# Fitting a minibinder to the side of a four-helix bundle

How do you grip a surface that is greasy in the middle and charged around the edges? That was the problem posed by our target, a four-helix bundle protein from the Patescibacteria group, whose helices present aromatic and aliphatic side chains flanked by lysines and arginines.

The target: MTQTGKKYDLEERTAKFGESVIVLCRKVRQDNIISPIVNQLVRAATSVGANYMEANGASSRKDFINKIFICKKEIQETKHWLRMLKSSQPAID

The starting 67-residue binder: MSDDRDRDRRESRSERRINRRILLIQAELAIVRLGEAEGREFFFEVFRGVFSERDVAEAFAEVAAEQ

Co-folded model of the target and the binder:
Amino acid sequence: MTQTGKKYDLEERTAKFGESVIVLCRKVRQDNIISPIVNQLVRAATSVGANYMEANGASSRKDFINKIFICKKEIQETKHWLRMLKSSQPAID
Amino acid sequence: MSDDRDRDRRESRSERRINRRILLIQAELAIVRLGEAEGREFFFEVFRGVFSERDVAEAFAEVAAEQ
Repeated sequence: MTQTGKKYDLEERTAKFGESVIVLCRKVRQDNIISPIVNQLVRAATSVGANYMEANGASSRKDFINKIFICKKEIQETKHWLRMLKSSQPAID
Repeated sequence: MSDDRDRDRRESRSERRINRRILLIQAELAIVRLGEAEGREFFFEVFRGVFSERDVAEAFAEVAAEQ
């Protein structure tokens, strides 16, 4: 029997997102310039996951919409740190 | 012109995987909390200018098909 619950998929997707960020960070050679970028990427990415869980638990449509815009802000920050990491170590695949 | 291929070349494979996972989560939330029609409009509007329209549309279609 396959799982049919949509809530399980959301939590798993959120976990897989965090794992993907961790896997990427493990490929990065650390030094005094790159380590702060990796730290910020991890912080921003984990904040994205936390905000998704808050949005899923929103008490109203307005609350949900507001939390999604907070998630959007953290997503844009995550994309920024990913770009900085790529500029610092372009060999990352 | 293959703009999608050029964009793909600028982004690493790891970046594209991470971006796709974000989009799938957001599409699922939009559909579950707002319904498919309203969720689609909201999802596309929120991510306009953040991700390519192709990536946004593909992620939404994938999740909608699973619902």

Every structure and effect on binding here was a computational judgment of a predicted interface, with nothing measured. Each mutant was built from, and compared with, the best design so far, called the reference. Edited residues belong to the binder, and the residues they touched belong to the target.

## 1. S14L, L29S and F42V

Ser14 touched Leu24 and hydrogen-bonded to Asp93. Leu29 lay against Leu10, Tyr52, Asn56 and Phe64, and Phe42 covered Ile65, Ile68 and Phe69. With all three changed, the predicted hold was looser.

Leu14 lost the hydrogen bonds, Ser29 kept only Tyr52 and Phe64, and Val42 reached only Ile65. Any of these losses could have mattered.

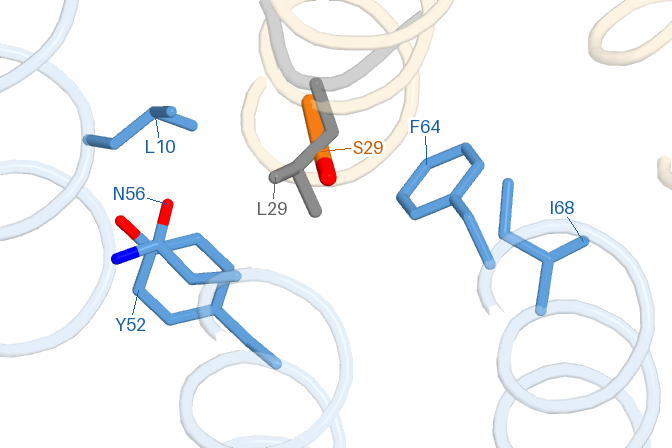
L29S beside target Leu10, Tyr52, Asn56, Phe64 and Ile68, with the old side chain gray, the new one orange and the target blue. Dashes in these pictures mark polar contacts in a single prediction; the discussion ignores those that don't recur across predictions.

## 2. V46E

Val46 rested on Ile68, Phe69 and Lys72. What V46E did to predicted binding was reduce it.

The glutamate formed a salt bridge with Lys72 but let go of Ile68. An exposed charge pair was probably poor payment for hydrophobic packing.

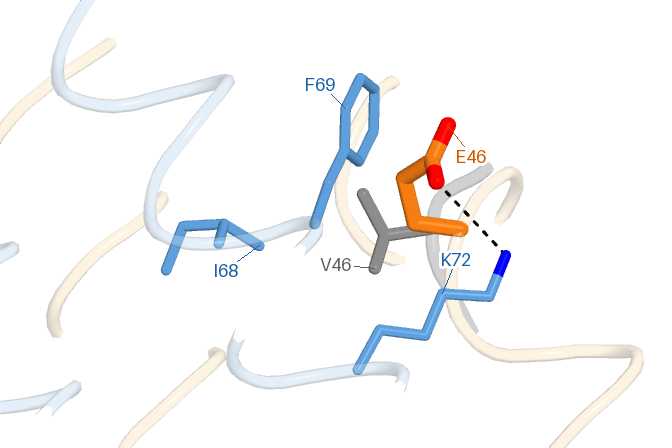
V46E with target Ile68, Phe69 and Lys72.

## 3. L34Q

Leu34 leaned on Arg61 and Phe64. When binding was computed for L34Q, the edit hurt badly.

The binder had no reliable placement, so new contacts could not be read. A polar amide presumably made a poor cover for the phenyl ring.

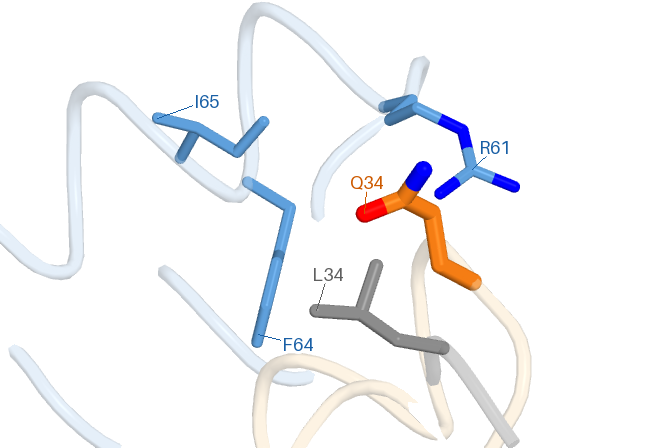
L34Q, laid onto the earlier design's pose, with target Arg61, Phe64 and Ile65.

## 4. R21V and L34V

Arg21 lay along Lys16 and Phe17, and Leu34 along Arg61 and Phe64. The computed verdict was a severely impaired binder.

Again the pose was uncertain. Valine is shorter and less comfortable in helices than either original, but the two edits could not be separated.

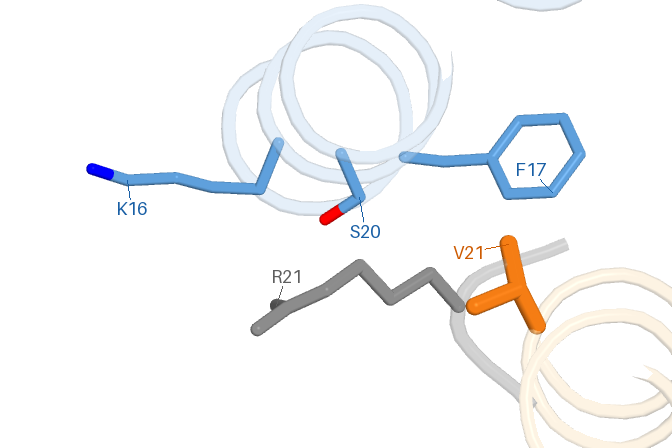
R21V with target Lys16, Phe17 and Ser20.

## 5. R9Q, L24R and L29R

Arg9 only grazed Lys86, and Leu24 grazed Arg13, whereas Leu29 sat among Leu10, Tyr52, Asn56 and Phe64. Relative to the reference, predicted affinity was sharply lowered.

No trustworthy complex emerged. My suspect would be the charge placed in Leu29's largely hydrophobic niche, although arginine at 24 could also have repelled target Arg13.

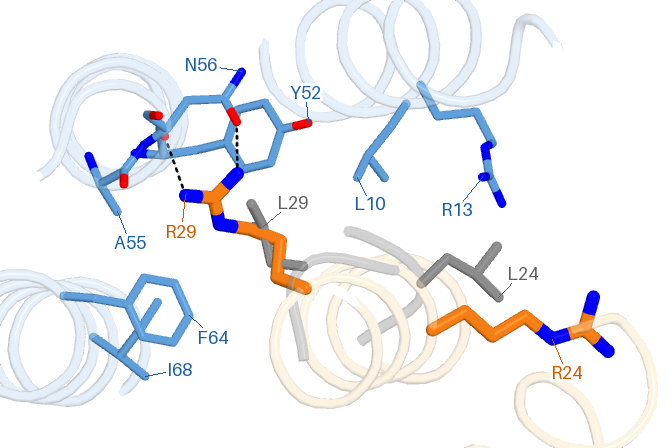
L29R and L24R with target Leu10, Arg13, Tyr52, Asn56 and Phe64.

## 6. V50I

Val50, in a loop, touched Gln76 and Lys79. With V50I applied, the predicted grip persisted essentially unchanged.

Isoleucine also reached Lys72, but brushing a flexible lysine apparently added little. The starting design remained the reference.

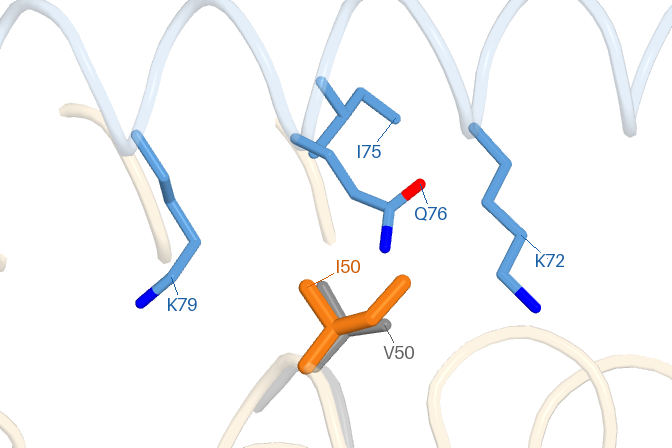
V50I with target Lys72, Ile75, Gln76 and Lys79.

## 7. I22A and Q26M

Ile22 sat against Phe17 and Ile75. Gln26 hydrogen-bonded to Tyr52 and touched Ile68 and Ile75. Together, these edits made the predicted hold tighter.

Ala22 kept both partners, while Met26 gave up the hydrogen bond and settled against Cys71 and Ile75. The binder's Leu29 also gained Ile68. Less bulk beside a flexible, nonpolar chain may have improved the fit. Both edits entered the reference.

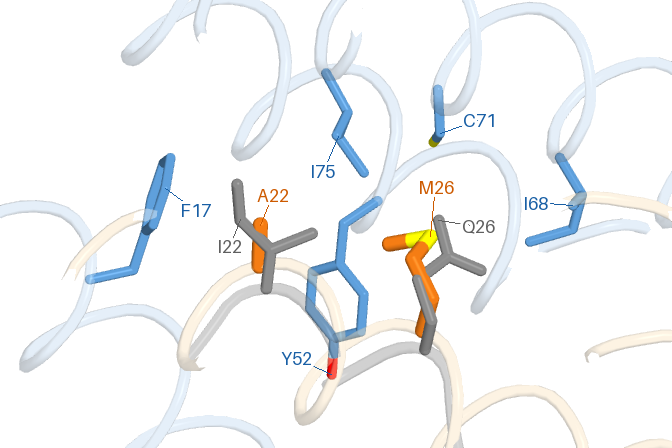
Q26M and I22A with target Phe17, Tyr52, Ile68, Cys71 and Ile75.

## 8. R33I and V63D

Arg33 hydrogen-bonded to the backbone of Ala55, Asn56 and Ala58 and lay on Phe64; Val63 scarcely met Arg13. What this pair did to modelled binding was reduce it drastically.

The pose became uncertain. Isoleucine's side chain cannot donate those hydrogen bonds, a plausible cause, though V63D may have contributed.

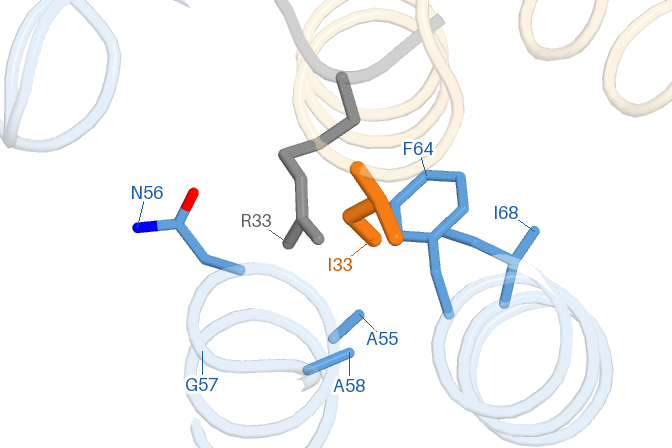
R33I, laid onto the earlier design's pose, near target Ala55, Asn56, Ala58 and Phe64.

## 9. A30I

Ala30 only just reached Phe64. Evaluated alone, A30I helped predicted binding.

Isoleucine contacted Phe64 and Ile68, and the binder's Met26 picked up Ile68 too. The larger side chain likely filled spare room over this hydrophobic patch. A30I joined the reference.

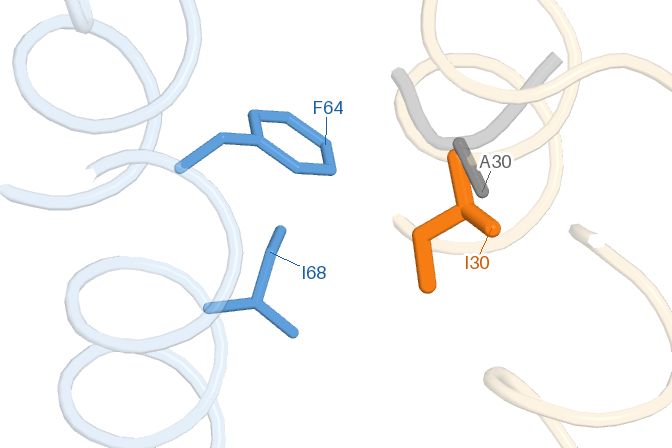
A30I with target Phe64 and Ile68.

## 10. E28D

Glu28 touched Leu10 and formed a salt bridge with Arg13. The computed verdict on E28D was an equivalent binder.

Aspartate left Leu10 but kept the bridge, so the acid's length seemed unimportant. The reference kept glutamate.

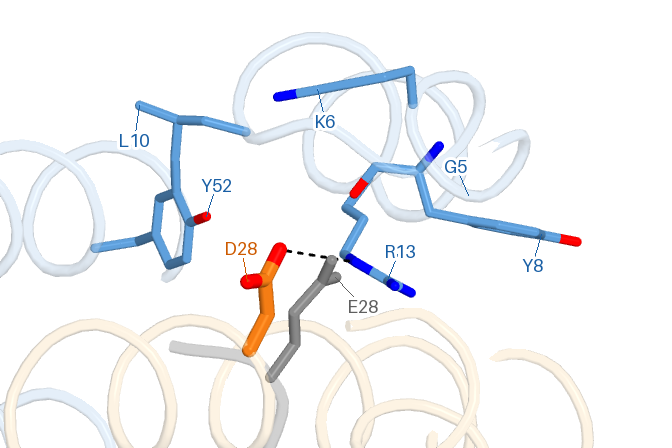
E28D with target Tyr8, Leu10, Arg13 and Tyr52.

## 11. R21S and R33N

Consider shortening two arginines: Arg21, on Phe17, and Arg33, which touched Phe64 and bonded to the backbone of Asn56 and Ala58. Predicted affinity was lowered.

Ser21 still met Phe17. Asn33 kept Phe64 and hydrogen-bonded to Asn56, but the backbone bonds were gone. Lost reach at 33 was a likely reason, though not an isolated one.

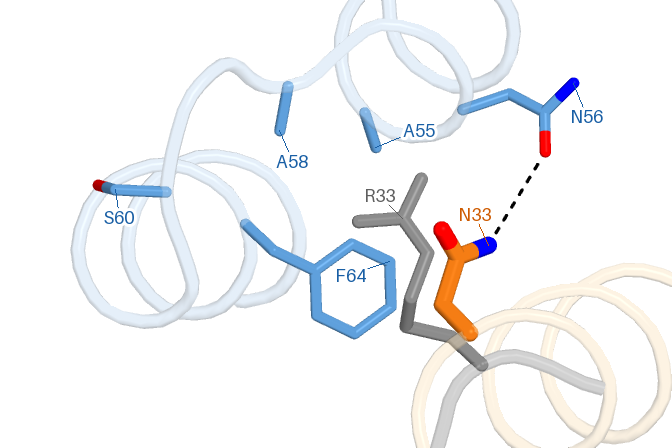
R33N with target Ala55, Asn56, Ala58, Ser60 and Phe64.

## 12. E28P, V32H and E45R

Glu28 paired with Arg13, Val32 had no steady partner, and Glu45 skimmed Phe69. With these edits applied, the modelled association weakened.

Pro28 lost the salt bridge and hardly met Arg13, while His32 and Arg45 found no lasting contacts. The binder's Leu29 also slipped off Ile68. Nothing evidently replaced what was lost, but no single edit could be blamed.

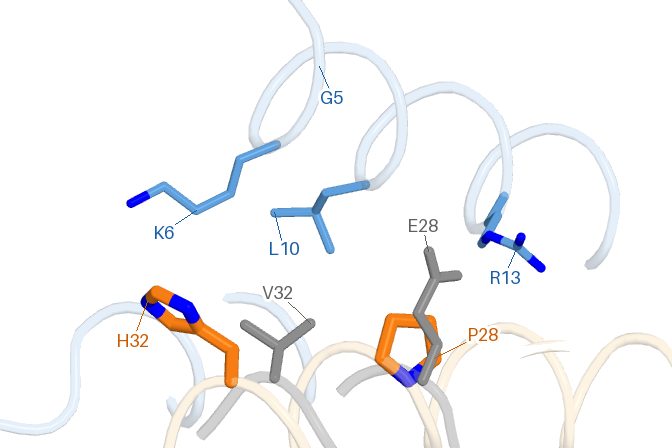
E28P and V32H with target Gly5, Lys6, Leu10 and Arg13.

## 13. A22L, L34H and F47I

Ala22 touched Phe17 and Ile75, Leu34 touched Phe64, and Phe47 lay across Lys72 and Ile75. After these changes, the predicted hold was far looser.

Leu22 added Val48 and Thr78, His34 stayed on Phe64, and Ile47 nearly lost the target. More contacts at 22 did not rescue the mutant. Crowding there, the missing ring at 47 and another replacement of Leu34 were all possible causes.

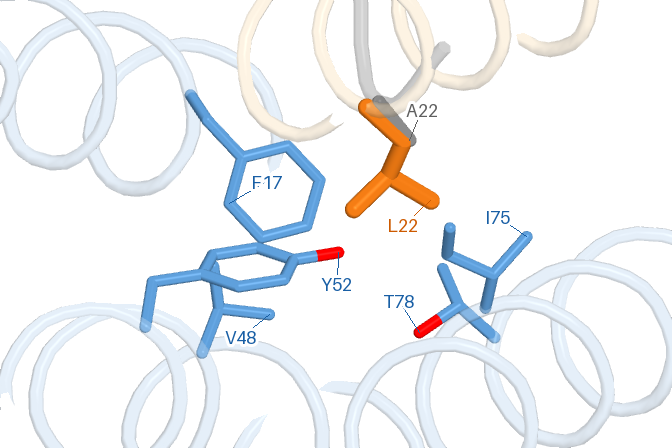
A22L with target Phe17, Val48, Tyr52, Ile75 and Thr78.

## 14. R21L, I25A and E28P

Arg21 rested on Phe17, Ile25 on Arg13, Phe17 and Tyr52, and Glu28 touched Leu10 while pairing with Arg13. What this trio did to predicted binding was improve it.

Leu21 covered Lys16 and Phe17. Ala25 kept Arg13 and Tyr52, and its backbone hydrogen-bonded to Tyr52. Pro28 nestled against Tyr8, Leu10 and Arg13, while the binder's Val32 gained Tyr8 and the backbone of its Leu24 bonded to Arg13.

The same proline had appeared in mutant 12, so context seemed to matter. Perhaps the smaller residue at 25 let the helix approach more closely. All three edits entered the reference.

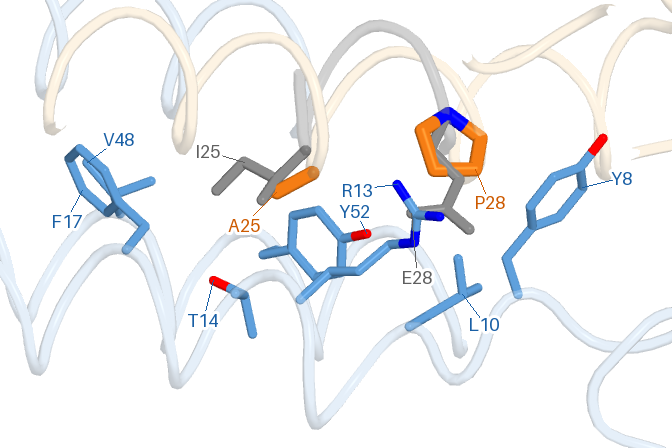
I25A and E28P with target Tyr8, Leu10, Arg13, Phe17 and Tyr52.

## 15. R9E

Arg9, in a loop, had no steady target contact. Reversing its charge neither helped nor hurt predicted binding.

Glu9 found no partner either, which probably explained the indifference. The reference stood.

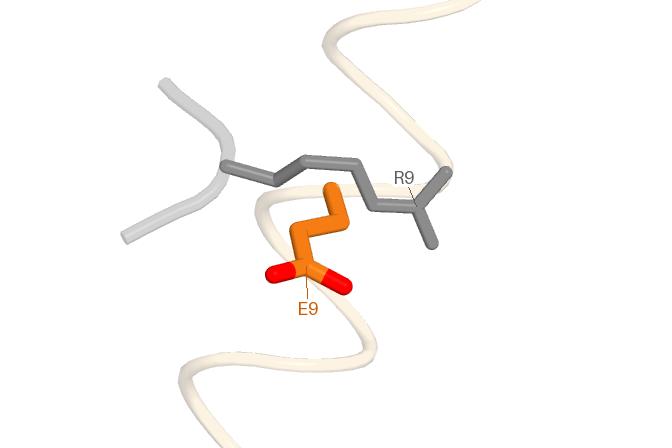
R9E, with no target residue close enough to be drawn.

## 16. R33P

Arg33 still touched Phe64 and bonded to the backbone of Asn56 and Ala58. The computed verdict on R33P was a greatly impaired binder.

Proline kept Phe64 but lost the hydrogen bonds, and the binder's Leu34 came off Phe64. Proline may also have distorted the helix, but all three replacements at 33 pointed to arginine's long, hydrogen-bonding reach.

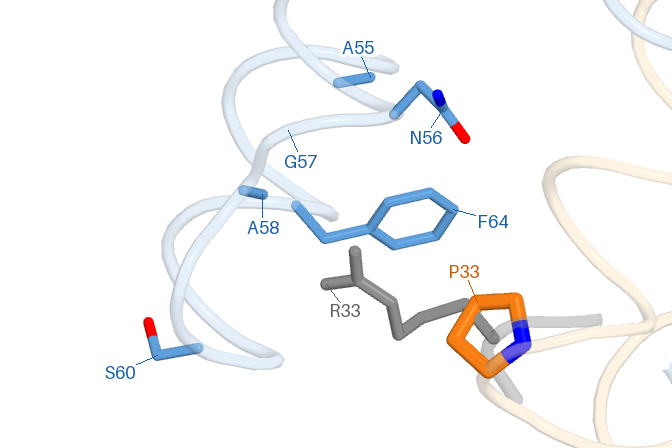
R33P with target Ala55, Asn56, Gly57, Ala58 and Phe64.

## What this target wanted

The best design was mutant 14, carrying R21L, I22A, I25A, Q26M, E28P and A30I. It was predicted to bind far better than the start, with a confidently modelled interface.

Its sequence: MSDDRDRDRRESRSERRINRLALLAMAPLIIVRLGEAEGREFFFEVFRGVFSERDVAEAFAEVAAEQ

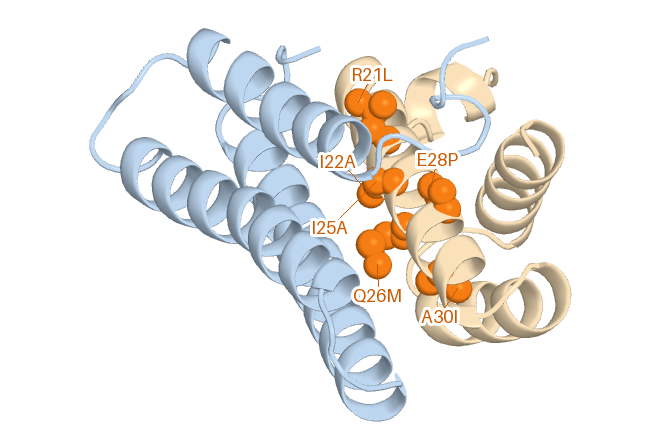
The final complex, with the target pale blue, the binder pale orange and side chains differing from the start as orange spheres.

The predictions favored a continuous nonpolar face. The binder's Met26, Leu29, Ile30 and Leu34 covered the target patch around Tyr52, Phe64 and Ile68, and its Phe42, Val46 and Phe47 extended that cover over Phe69 and Ile75. Near target Phe17 and Tyr52, they favored small binder residues at 22 and 25 alongside Leu21 and Pro28, though only as combinations. At the edge, they favored the binder's Arg33 reaching the target backbone at Asn56 and Ala58.

They disfavored replacing that arginine, putting polar groups at binder positions 29 or 34, and trading Val46's packing for a salt bridge. The modest swaps at 28 and 50, and the charge reversal at 9, made little predicted difference.